# A Nanobody on the Acidic Edge of a DUF1828 Domain

The surface at issue is a mixed one. Aromatic side chains on neighbouring strands form a greasy floor, a helix beside them offers a phenylalanine flanked by positive charges, and the nearby loops and strand ends carry several acids. The target is a DUF1828 domain-containing protein, or possibly one domain of it, and the binder is a nanobody. Every structure and every ranking here is computed, not measured; no binding has been tested in the laboratory.

Target sequence: MKKDEIELLGQAIGNYVAKSTKTIWVDKKTMQIATMMIDAYGDTVYVWVEEDGDHCRVSDGGRILFKLDPNEEDHELNETAEEIAVGSGYEFDEDHFEIYVDVDQQNLAQAVMKLAQLQVAISYLG

Starting binder sequence: QVQLVESGGGLVQAEGSLRLSCLVSGDVFDIAALGWYRQAPGKQREFVARILRYDYIEYADSVRGRFTISKDNSKKTLYLQMGSLQPEDTAVYYCRLRTKDAYWGQGTQVTVSS

Predicted complex (target, then binder):
């Protein structure tokens, strides 16, 4: 593969990610993002972005823990998921079983993609 | 304190419909994950449907396409519209509110006759 063809492949991958990412507003300040990532259940990974002034909250909406433990019976699983999230630089909300981080606009896309990746990783704990 | 009161259960013939309601007292309705679970005699309690934060909705595969979960924030009420009911749907249906504390309603009986 020629050097120019490798750069075009990089752009094609980026364009594929962009085309495969769907965004919608779910209220005045909250966006739902359907990422291109697929979790261990074969399901699309979603991320929510809630605007709050100069910052945005990037959140899994508590979805991945409900998928892992729908009957809410496995406290060790919740602790493991929290440890993974904190180790990756995210926060864990014990009241909503939600993984999130608050970031500024410049870090928003990275935070979204890393949280999608984190959900995939956590999904394989099941 | 939080209280969950289910209503709307009853006896219905197969292929019939019922609408369950759950009135939630307390200031947790808008911030909590809300859901419906059911328990048939001699079986374990199972997940039916839930509304996650940001209003994302999930259903158990056994009810997808037949049941619809919804909520009314002004009335602090969670609903389950059940259609195309079958005898296998016979169970006590429980309203569930999830925070760090576990809250369950007392349940409402749904009986589907053949």
């Amino acid at each position: 593969m020629k050097k120019d063809e490798i750069e075009l492949l990089g752009q094609a991958i980026g364009n594929y990610v962009a085309k495969s990412t769907k965004t919608i507003w779910v209220d005045k300040k909250t966006m739902q993002i359907a990422t291109m990532m697929i979790d261990a259940y074969g399901d699309t990974v979603y991320v929510w972005v809630e605007e709050d002034g100069d910052h945005c909250r990037v959140s899994d909406g508590g979805r991945i823990l409900f998928k892992l433990d729908p009957n809410e019976e496995d406290h060790e699983l919740n602790e493991t998921a929290e440890e993974i999230a904190v180790g990756s630089g995210y926060e864990f909300d014990e009241d909503h079983f939600e993984i999130y981080v608050d970031v500024d606009q410049q870090n928003l896309a990275q935070a979204v993609m890393k949280l999608a990746q984190l959900q995939v990783a956590i999904s394989y704990l099941g | 304190q939080v209280q969950l009161v289910e209503s709307g259960g009853g006896l219905v013939q197969a292929e019939g419909s019922l609408r369950l309601s759950c009135l939630v007292s307390g200031d947790v309705f808008d911030i909590a994950a809300l859901g419906w679970y059911r328990q048939a005699p001699g079986k374990q309690r199972e997940f039916v449907a839930r509304i996650l934060r940001y209003d994302y909705i999930e259903y158990a595969d056994s009810v997808r396409g037949r049941f619809t979960i919804s909520k009314d924030n002004s009335k602090k009420t969670l609903y389950l519209q059940m259609g195309s009911l079958q005898p296998e749907d016979t169970a006590v249906y429980y309203c569930r509110l999830r925070t760090k504390d576990a809250y369950w309603g007392q349940g409402t009986q749904v009986t589907v006759s053949s």

Residues are numbered sequentially along each chain, not by an antibody scheme. In the starting model, the binder's second loop (CDR2) crosses target residues Trp48, Arg63 and Phe66, while its third (CDR3) faces the acids Glu72 and Glu94. This design is the first reference. "Better" and "worse" refer throughout to predicted binding.

## 1. Trial 1: Y56Q and R98Q

Binder Tyr56, in CDR2, lies against target Tyr46, Trp48 and Arg63. Binder Arg98, in CDR3, touches Phe66, Glu72 and Phe97 and forms a salt bridge with Glu72. With both substitutions the design ranks worse, so the reference stays. Gln56 keeps Trp48 and hydrogen-bonds to Arg63 and the backbone of Gly61; Gln98 keeps contact with Glu72 and Phe97 but not the charge pair. Lost aromatic surface and lost charge are both plausible costs, and the pair cannot separate them.

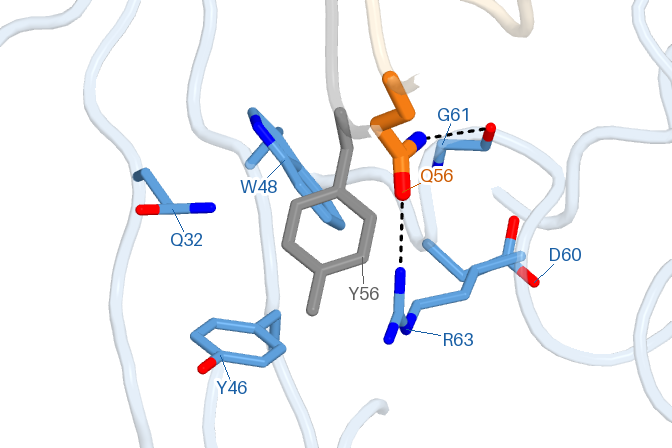
Close-up of Y56Q, with the old side chain gray, the new one orange and target residues including Tyr46, Trp48 and Arg63 blue. Each close-up shows one of several predicted models, with close polar atoms joined by dashes; the discussion ignores those that don't recur across predictions.

## 2. Trial 2: E58Y

Binder Glu58, at the end of CDR2, forms a salt bridge with target Arg63. The tyrosine variant ranks worse than the reference, which is kept. Tyr58 still reaches Arg63, now through a hydrogen bond, and also lies against Phe66 and Lys67. Since it touches more of the target than glutamate did, the contacts alone do not explain the drop.

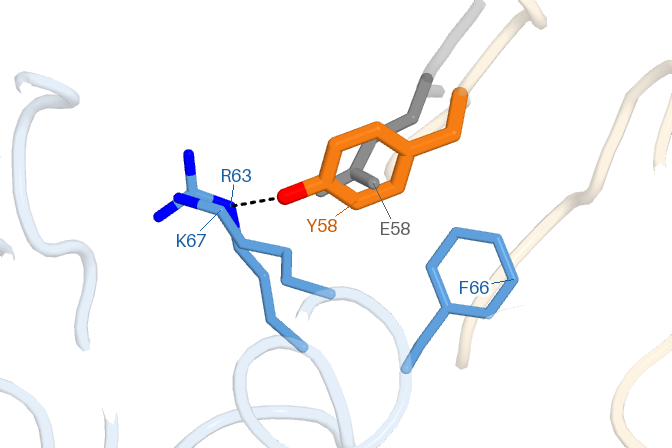
Close-up of E58Y, with target residues Arg63, Phe66 and Lys67.

## 3. Trial 3: I31T and Y54P

Binder Ile31, in the first loop (CDR1), only grazes target His96. Binder Tyr54, in CDR2, rests on Thr30, Trp48, Glu50 and Gly61 and hydrogen-bonds to Glu50. The double variant ranks far worse, and the reference is unchanged. Its predicted placement is too uncertain for new contacts to be read. Proline lacks tyrosine's aromatic ring and hydroxyl, which may be the larger loss, though the substitutions were made together.

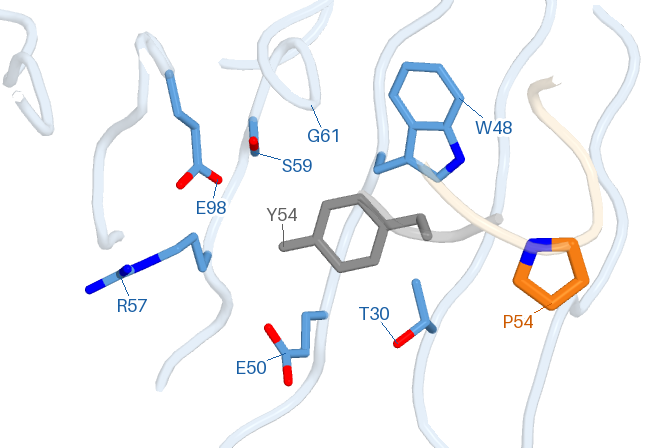
Close-up of Y54P, the variant laid onto the earlier design's pose, with target residues including Thr30, Trp48 and Glu50.

## 4. Trial 4: Y56K

This trial returns to binder Tyr56, whose ring sits among target Tyr46, Trp48 and Arg63. With lysine there, the design ranks far worse and the reference stands. The model finds no dependable position for the variant on the target. A likely reason is charge: lysine brings a positive group to a site that already holds Arg63.

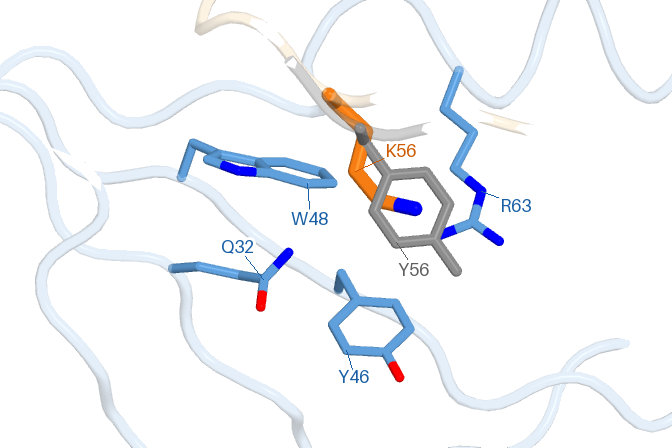
Close-up of Y56K, with target residues Gln32, Tyr46, Trp48 and Arg63.

## 5. Trial 5: Y54F and Y56F

Both substitutions remove a hydroxyl and keep the ring. Tyr54 uses its hydroxyl to hydrogen-bond with target Glu50; Tyr56 touches Tyr46, Trp48 and Arg63 without a hydrogen bond. The variant ranks level with the reference, which is retained. Phe54 still covers Thr30, Trp48 and Glu50, and Phe56 keeps its old neighbours and adds Gln32. This suggests that the rings matter more here than the hydroxyls.

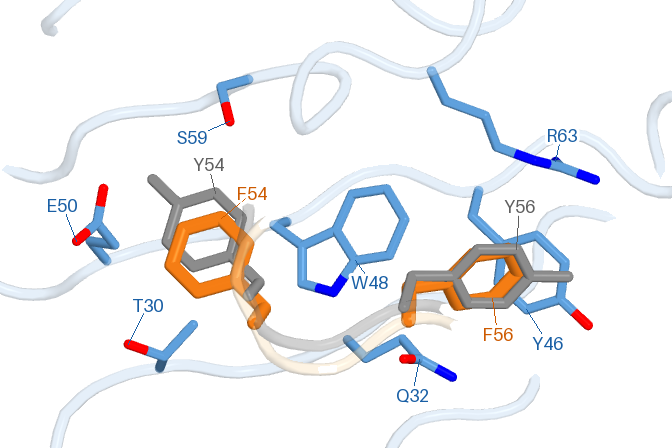
Close-up of Y54F and Y56F, with target residues including Tyr46, Trp48, Glu50 and Arg63.

## 6. Trial 6: L52N and E58R

Binder Leu52, in CDR2, lies against target Arg63 and Phe66, and Glu58 pairs with Arg63. The double variant ranks far worse, leaving the reference in place. No trustworthy pose emerges, so its contacts cannot be described. Arg58 would set like charge near Arg63, while Asn52 would give Phe66 a polar neighbour; either could contribute.

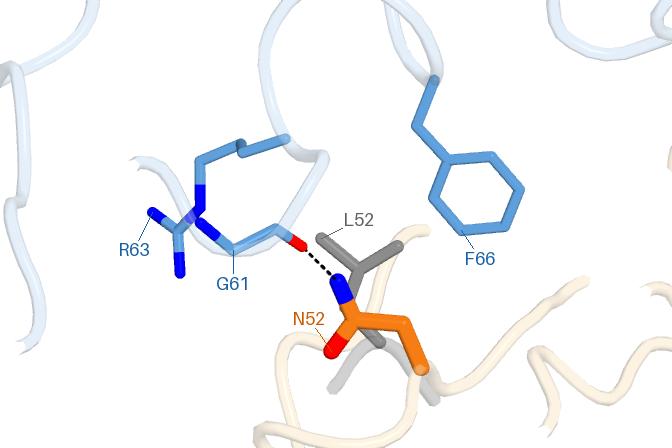
Close-up of L52N, with target residues Gly61, Arg63 and Phe66.

## 7. Trial 7: R53L and E58W

Binder Arg53, in CDR2, forms a salt bridge with target Glu98, although it also sits near the like-charged Arg57. Glu58 again pairs with Arg63. Together the substitutions rank worse, and the reference carries on. Leu53 touches Gly61, His96 and Glu98, and Trp58 covers Phe66 and Lys67. Two salt bridges have gone, a plausible cost that the added greasy contact may not repay.

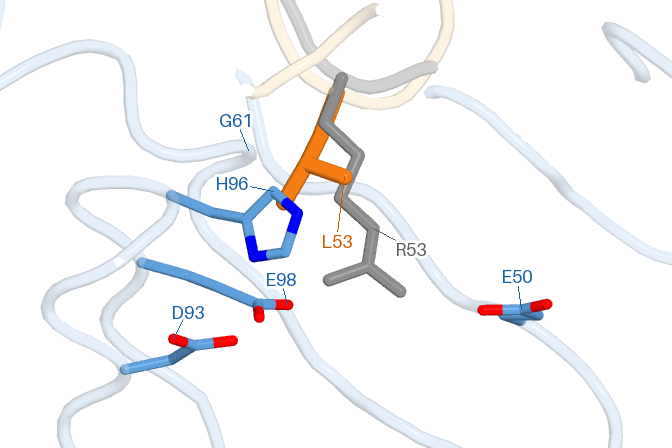
Close-up of R53L, with target residues including Gly61, His96 and Glu98.

## 8. Trial 8: I31G and R98Q

Ile31 makes only a slight contact with target His96, while Arg98 touches Phe66 and Phe97 and pairs with Glu72. The variant ranks about even with the reference, which is not replaced. Gly31 has no lasting contact, and Gln98 hydrogen-bonds to Glu72. That remaining polar link may soften the loss of charge. The result also hints that R98Q was not the main burden in trial 1, unless I31G compensates for it here.

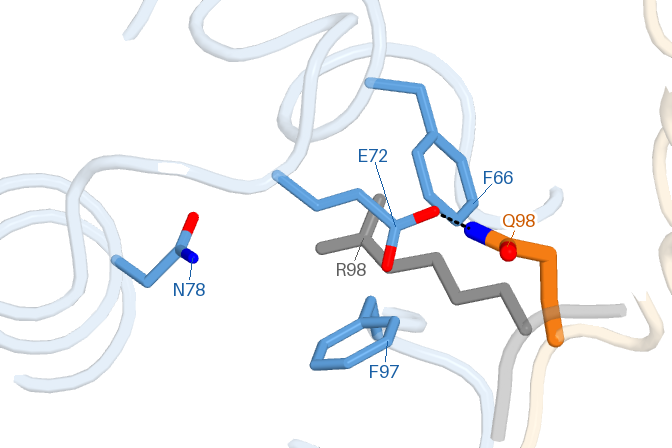
Close-up of R98Q, with target residues including Phe66, Glu72 and Phe97.

## 9. Trial 9: K100R

Binder Lys100, in CDR3, lies against target Glu94. Arginine keeps the positive charge in a larger side chain. The two designs rank about the same, and the reference remains. Arg100 is modelled in a salt bridge with Glu94, so either basic residue seems to suit this acidic spot.

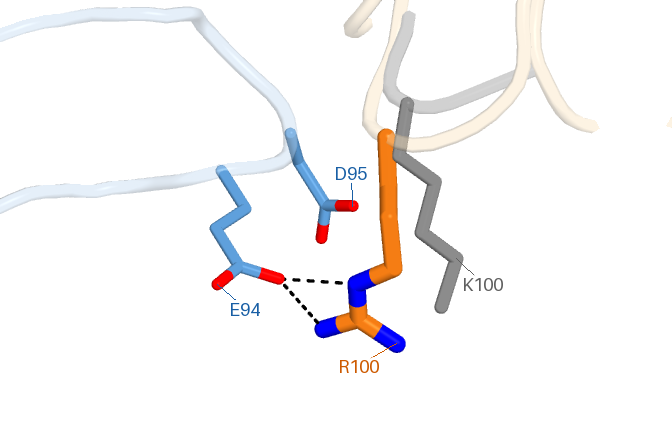
Close-up of K100R, with target residues Glu94 and Asp95.

## 10. Trial 10: Y54K and K100N

Tyr54 covers target Thr30, Trp48, Glu50 and Gly61 and hydrogen-bonds to Glu50; Lys100 touches Glu94. The double variant ranks far worse than the reference, which is kept. Its pose cannot be trusted, so no replacement contacts are known. Lys54 gives up the aromatic ring and Asn100 gives up a positive charge, but their shares in the result cannot be divided.

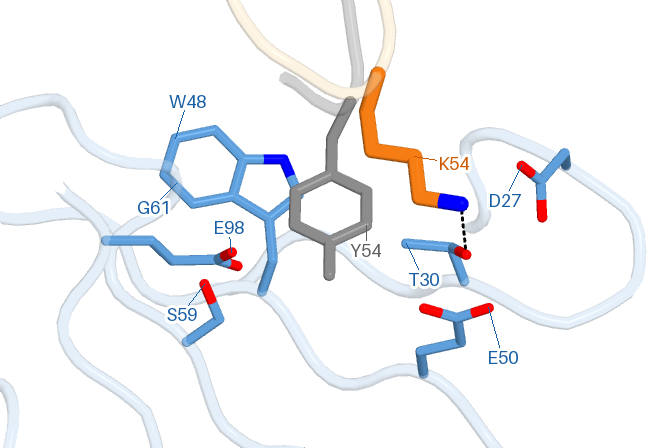
Close-up of Y54K, with target residues including Thr30, Trp48 and Glu50.

## 11. Trial 11: Y56R

Tyr56 is once more the residue replaced, giving up its place against target Tyr46, Trp48 and Arg63. The arginine variant ranks far worse, and the reference holds. As with lysine, the model does not place the binder reliably. Like charge near Arg63 is again the simplest inference.

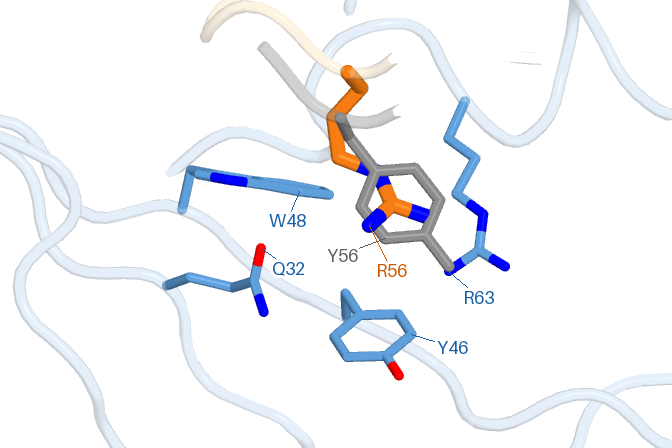
Close-up of Y56R, with target residues Gln32, Tyr46, Trp48 and Arg63.

## 12. Trial 12: L52A and Y54G

Leu52 contacts target Arg63 and Phe66, and Tyr54 covers Thr30, Trp48, Glu50 and Gly61. Trimming both ranks far worse, so the reference persists. The predicted complex is too uncertain to yield contacts. The likely cause is the combined loss of side-chain surface, with no way to apportion it.

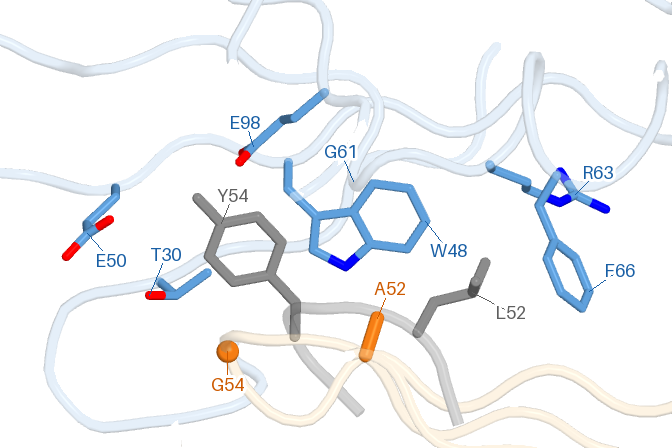
Close-up of Y54G and L52A, with target residues including Trp48, Glu50, Arg63 and Phe66.

## 13. Trial 13: Y54W

Here Tyr54, with its hydrogen bond to target Glu50 and its contacts with Thr30, Trp48 and Gly61, gives way to a larger aromatic residue. The variant ranks worse, and the reference stays. Trp54 keeps Thr30, Trp48 and Glu50 and adds Val26 and Ser59, but loses the hydrogen bond and Gly61. Phenylalanine lost these too without a drop in trial 5, so tryptophan's extra bulk is the likelier problem.

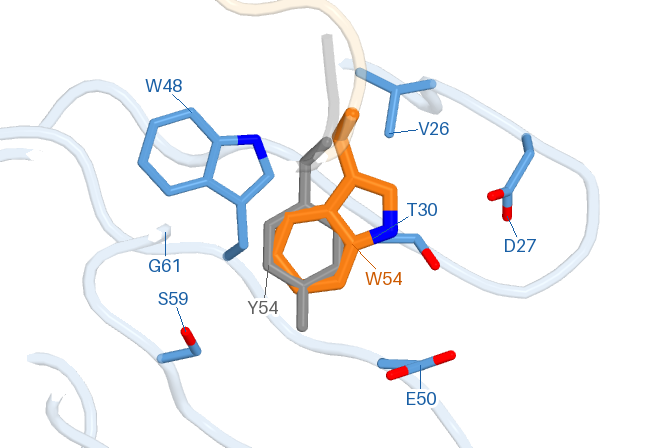
Close-up of Y54W, with target residues including Val26, Thr30, Trp48 and Glu50.

## 14. Trial 14: F29S

Binder Phe29, in CDR1, has no lasting contact with the target. With serine there, the design ranks better and becomes the new reference. Ser29 does not touch the target either. Nearby, the backbone of Asp30 gains a hydrogen bond to target His96, Ala32 meets Phe66, and framework Phe47 meets Pro70, while Glu58 loses its salt bridge with Arg63. The effect is presumably indirect; the contacts do not show how it arises.

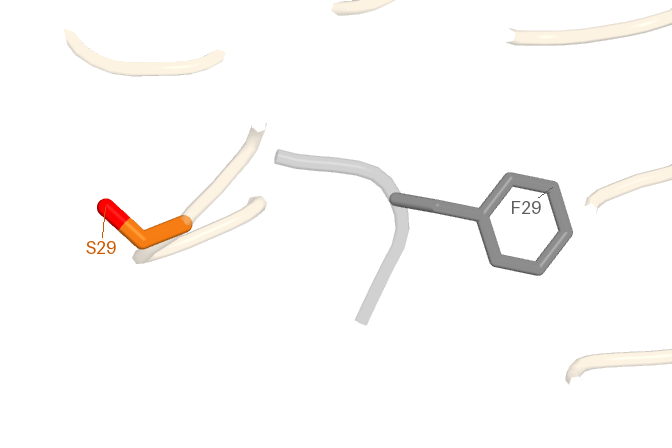
Close-up of F29S, the old binder laid onto the new pose; no target residue is close enough to be drawn.

## 15. Trial 15: R53K and E58L

In the current reference, Arg53 pairs with target Glu98 but sits near Arg57, and Glu58 has only loose contact with Phe66 and Lys67. The double variant ranks better and is carried forward. Lys53 keeps the salt bridge with Glu98, and Leu58 settles against Phe66 and Lys67. Retained charge at one position and a greasier side chain at the other plausibly suit the site, though neither can be credited alone.

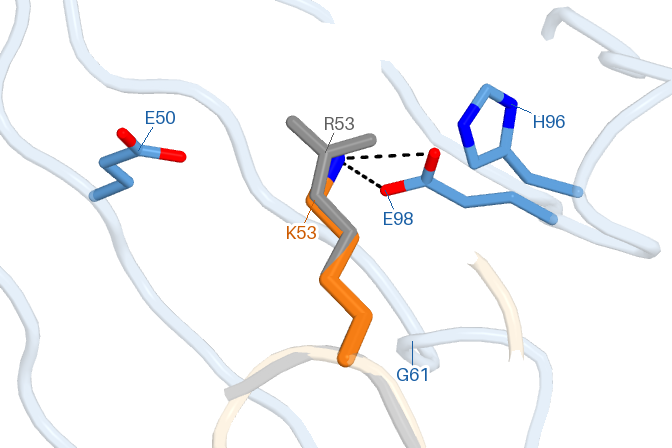
Close-up of R53K, with target residues Glu50, Gly61, His96 and Glu98.

## 16. Trial 16: L34I

Binder Leu34, in CDR1, makes no steady contact with the target. Isoleucine leaves the ranking essentially unchanged, and the reference is kept. Ile34 does not reach the target either, though Arg98 gains contact with Phe97. Two greasy side chains of similar size are probably interchangeable here.

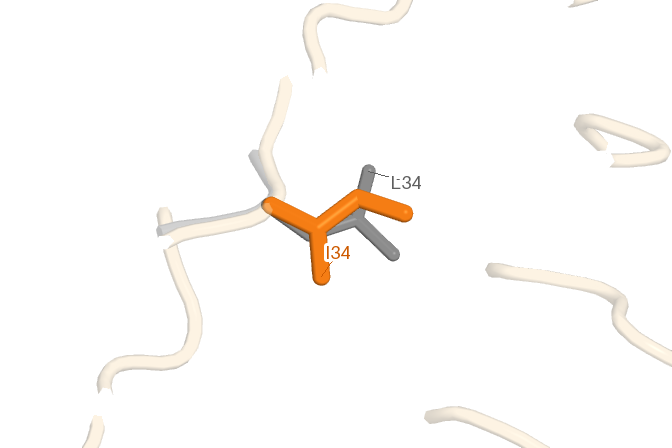
Close-up of L34I; no target residue is close enough to be drawn.

## 17. Trial 17: A33I and R96K

Binder Ala33, in CDR1, sits against target Phe66, and Arg96, in CDR3, forms a salt bridge with Glu72. The variant ranks far worse, so the reference remains. Lys96 keeps the salt bridge and hydrogen-bonds to the backbone of Asn71. Ile33 instead touches His96, Ala32 loses both Phe66 and His96, and the backbone of Asp30 loses its bond to His96. Isoleucine's bulk is the likelier culprit, but the pairing leaves this open.

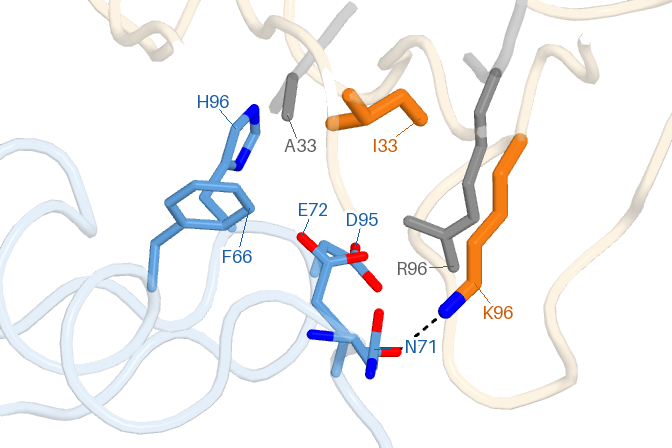
Close-up of R96K and A33I, with target residues including Phe66, Glu72 and His96.

## 18. Trial 18: D55G and A102S

Neither binder Asp55, in CDR2, nor Ala102, in CDR3, has a steady contact with the target. With both replaced, the design ranks better and becomes the reference. Gly55 and Ser102 do not touch the target either. Elsewhere, Leu52 regains Arg63 and Lys53 meets Gly61, while Arg98 loses a hydrogen bond to the backbone of Glu94. These small shifts do not clearly explain the gain.

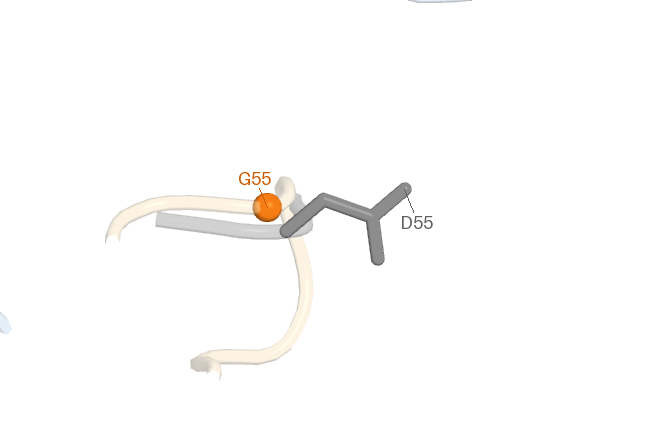
Close-up of D55G; no target residue is close enough to be drawn.

## The final design

The last reference is the best design overall, and it ranks far better than the start. It carries F29S, R53K, D55G, E58L and A102S, and its predicted interface is confident.

Final binder sequence: QVQLVESGGGLVQAEGSLRLSCLVSGDVSDIAALGWYRQAPGKQREFVARILKYGYILYADSVRGRFTISKDNSKKTLYLQMGSLQPEDTAVYYCRLRTKDSYWGQGTQVTVSS

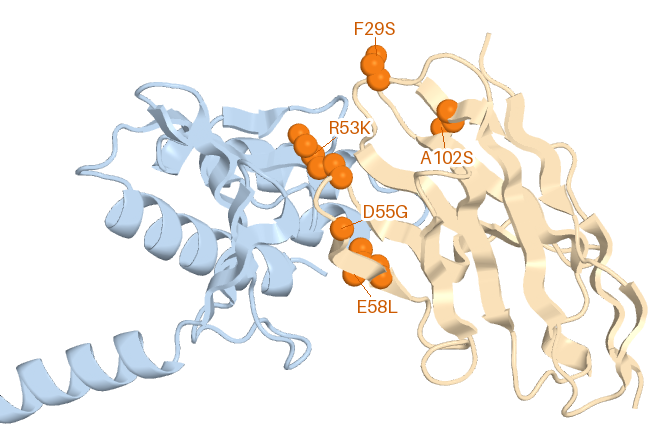
The whole final complex, target pale blue and binder pale orange, with the side chains that differ from the start as orange spheres.

## What this target wants from a binder

The predictions favor a CDR2 that lays aromatic rings over the target's strands. Tyrosine or phenylalanine suits positions 54 and 56. Tryptophan at 54 ranks worse, and lysine or arginine at 56, near Arg63, far worse. Leucine at 52 is worth keeping against Phe66, although its replacements were tried only in pairs.

Position 53 favors a positive charge facing Glu98. At 58, leucine against Phe66 and Lys67 appears in the best design, while tyrosine and, in a pair, tryptophan rank worse; leucine's own share is unproven.

In CDR3, basic residues suit the acids: arginine at 96 and 98 toward Glu72, and lysine or arginine at 100 toward Glu94 and Asp95. Glutamine at 98 may be tolerated. In CDR1, a small residue at 33 looks prudent beside Phe66. Finally, positions without target contact deserve attention too, since F29S alone, and D55G with A102S, improve the predicted ranking.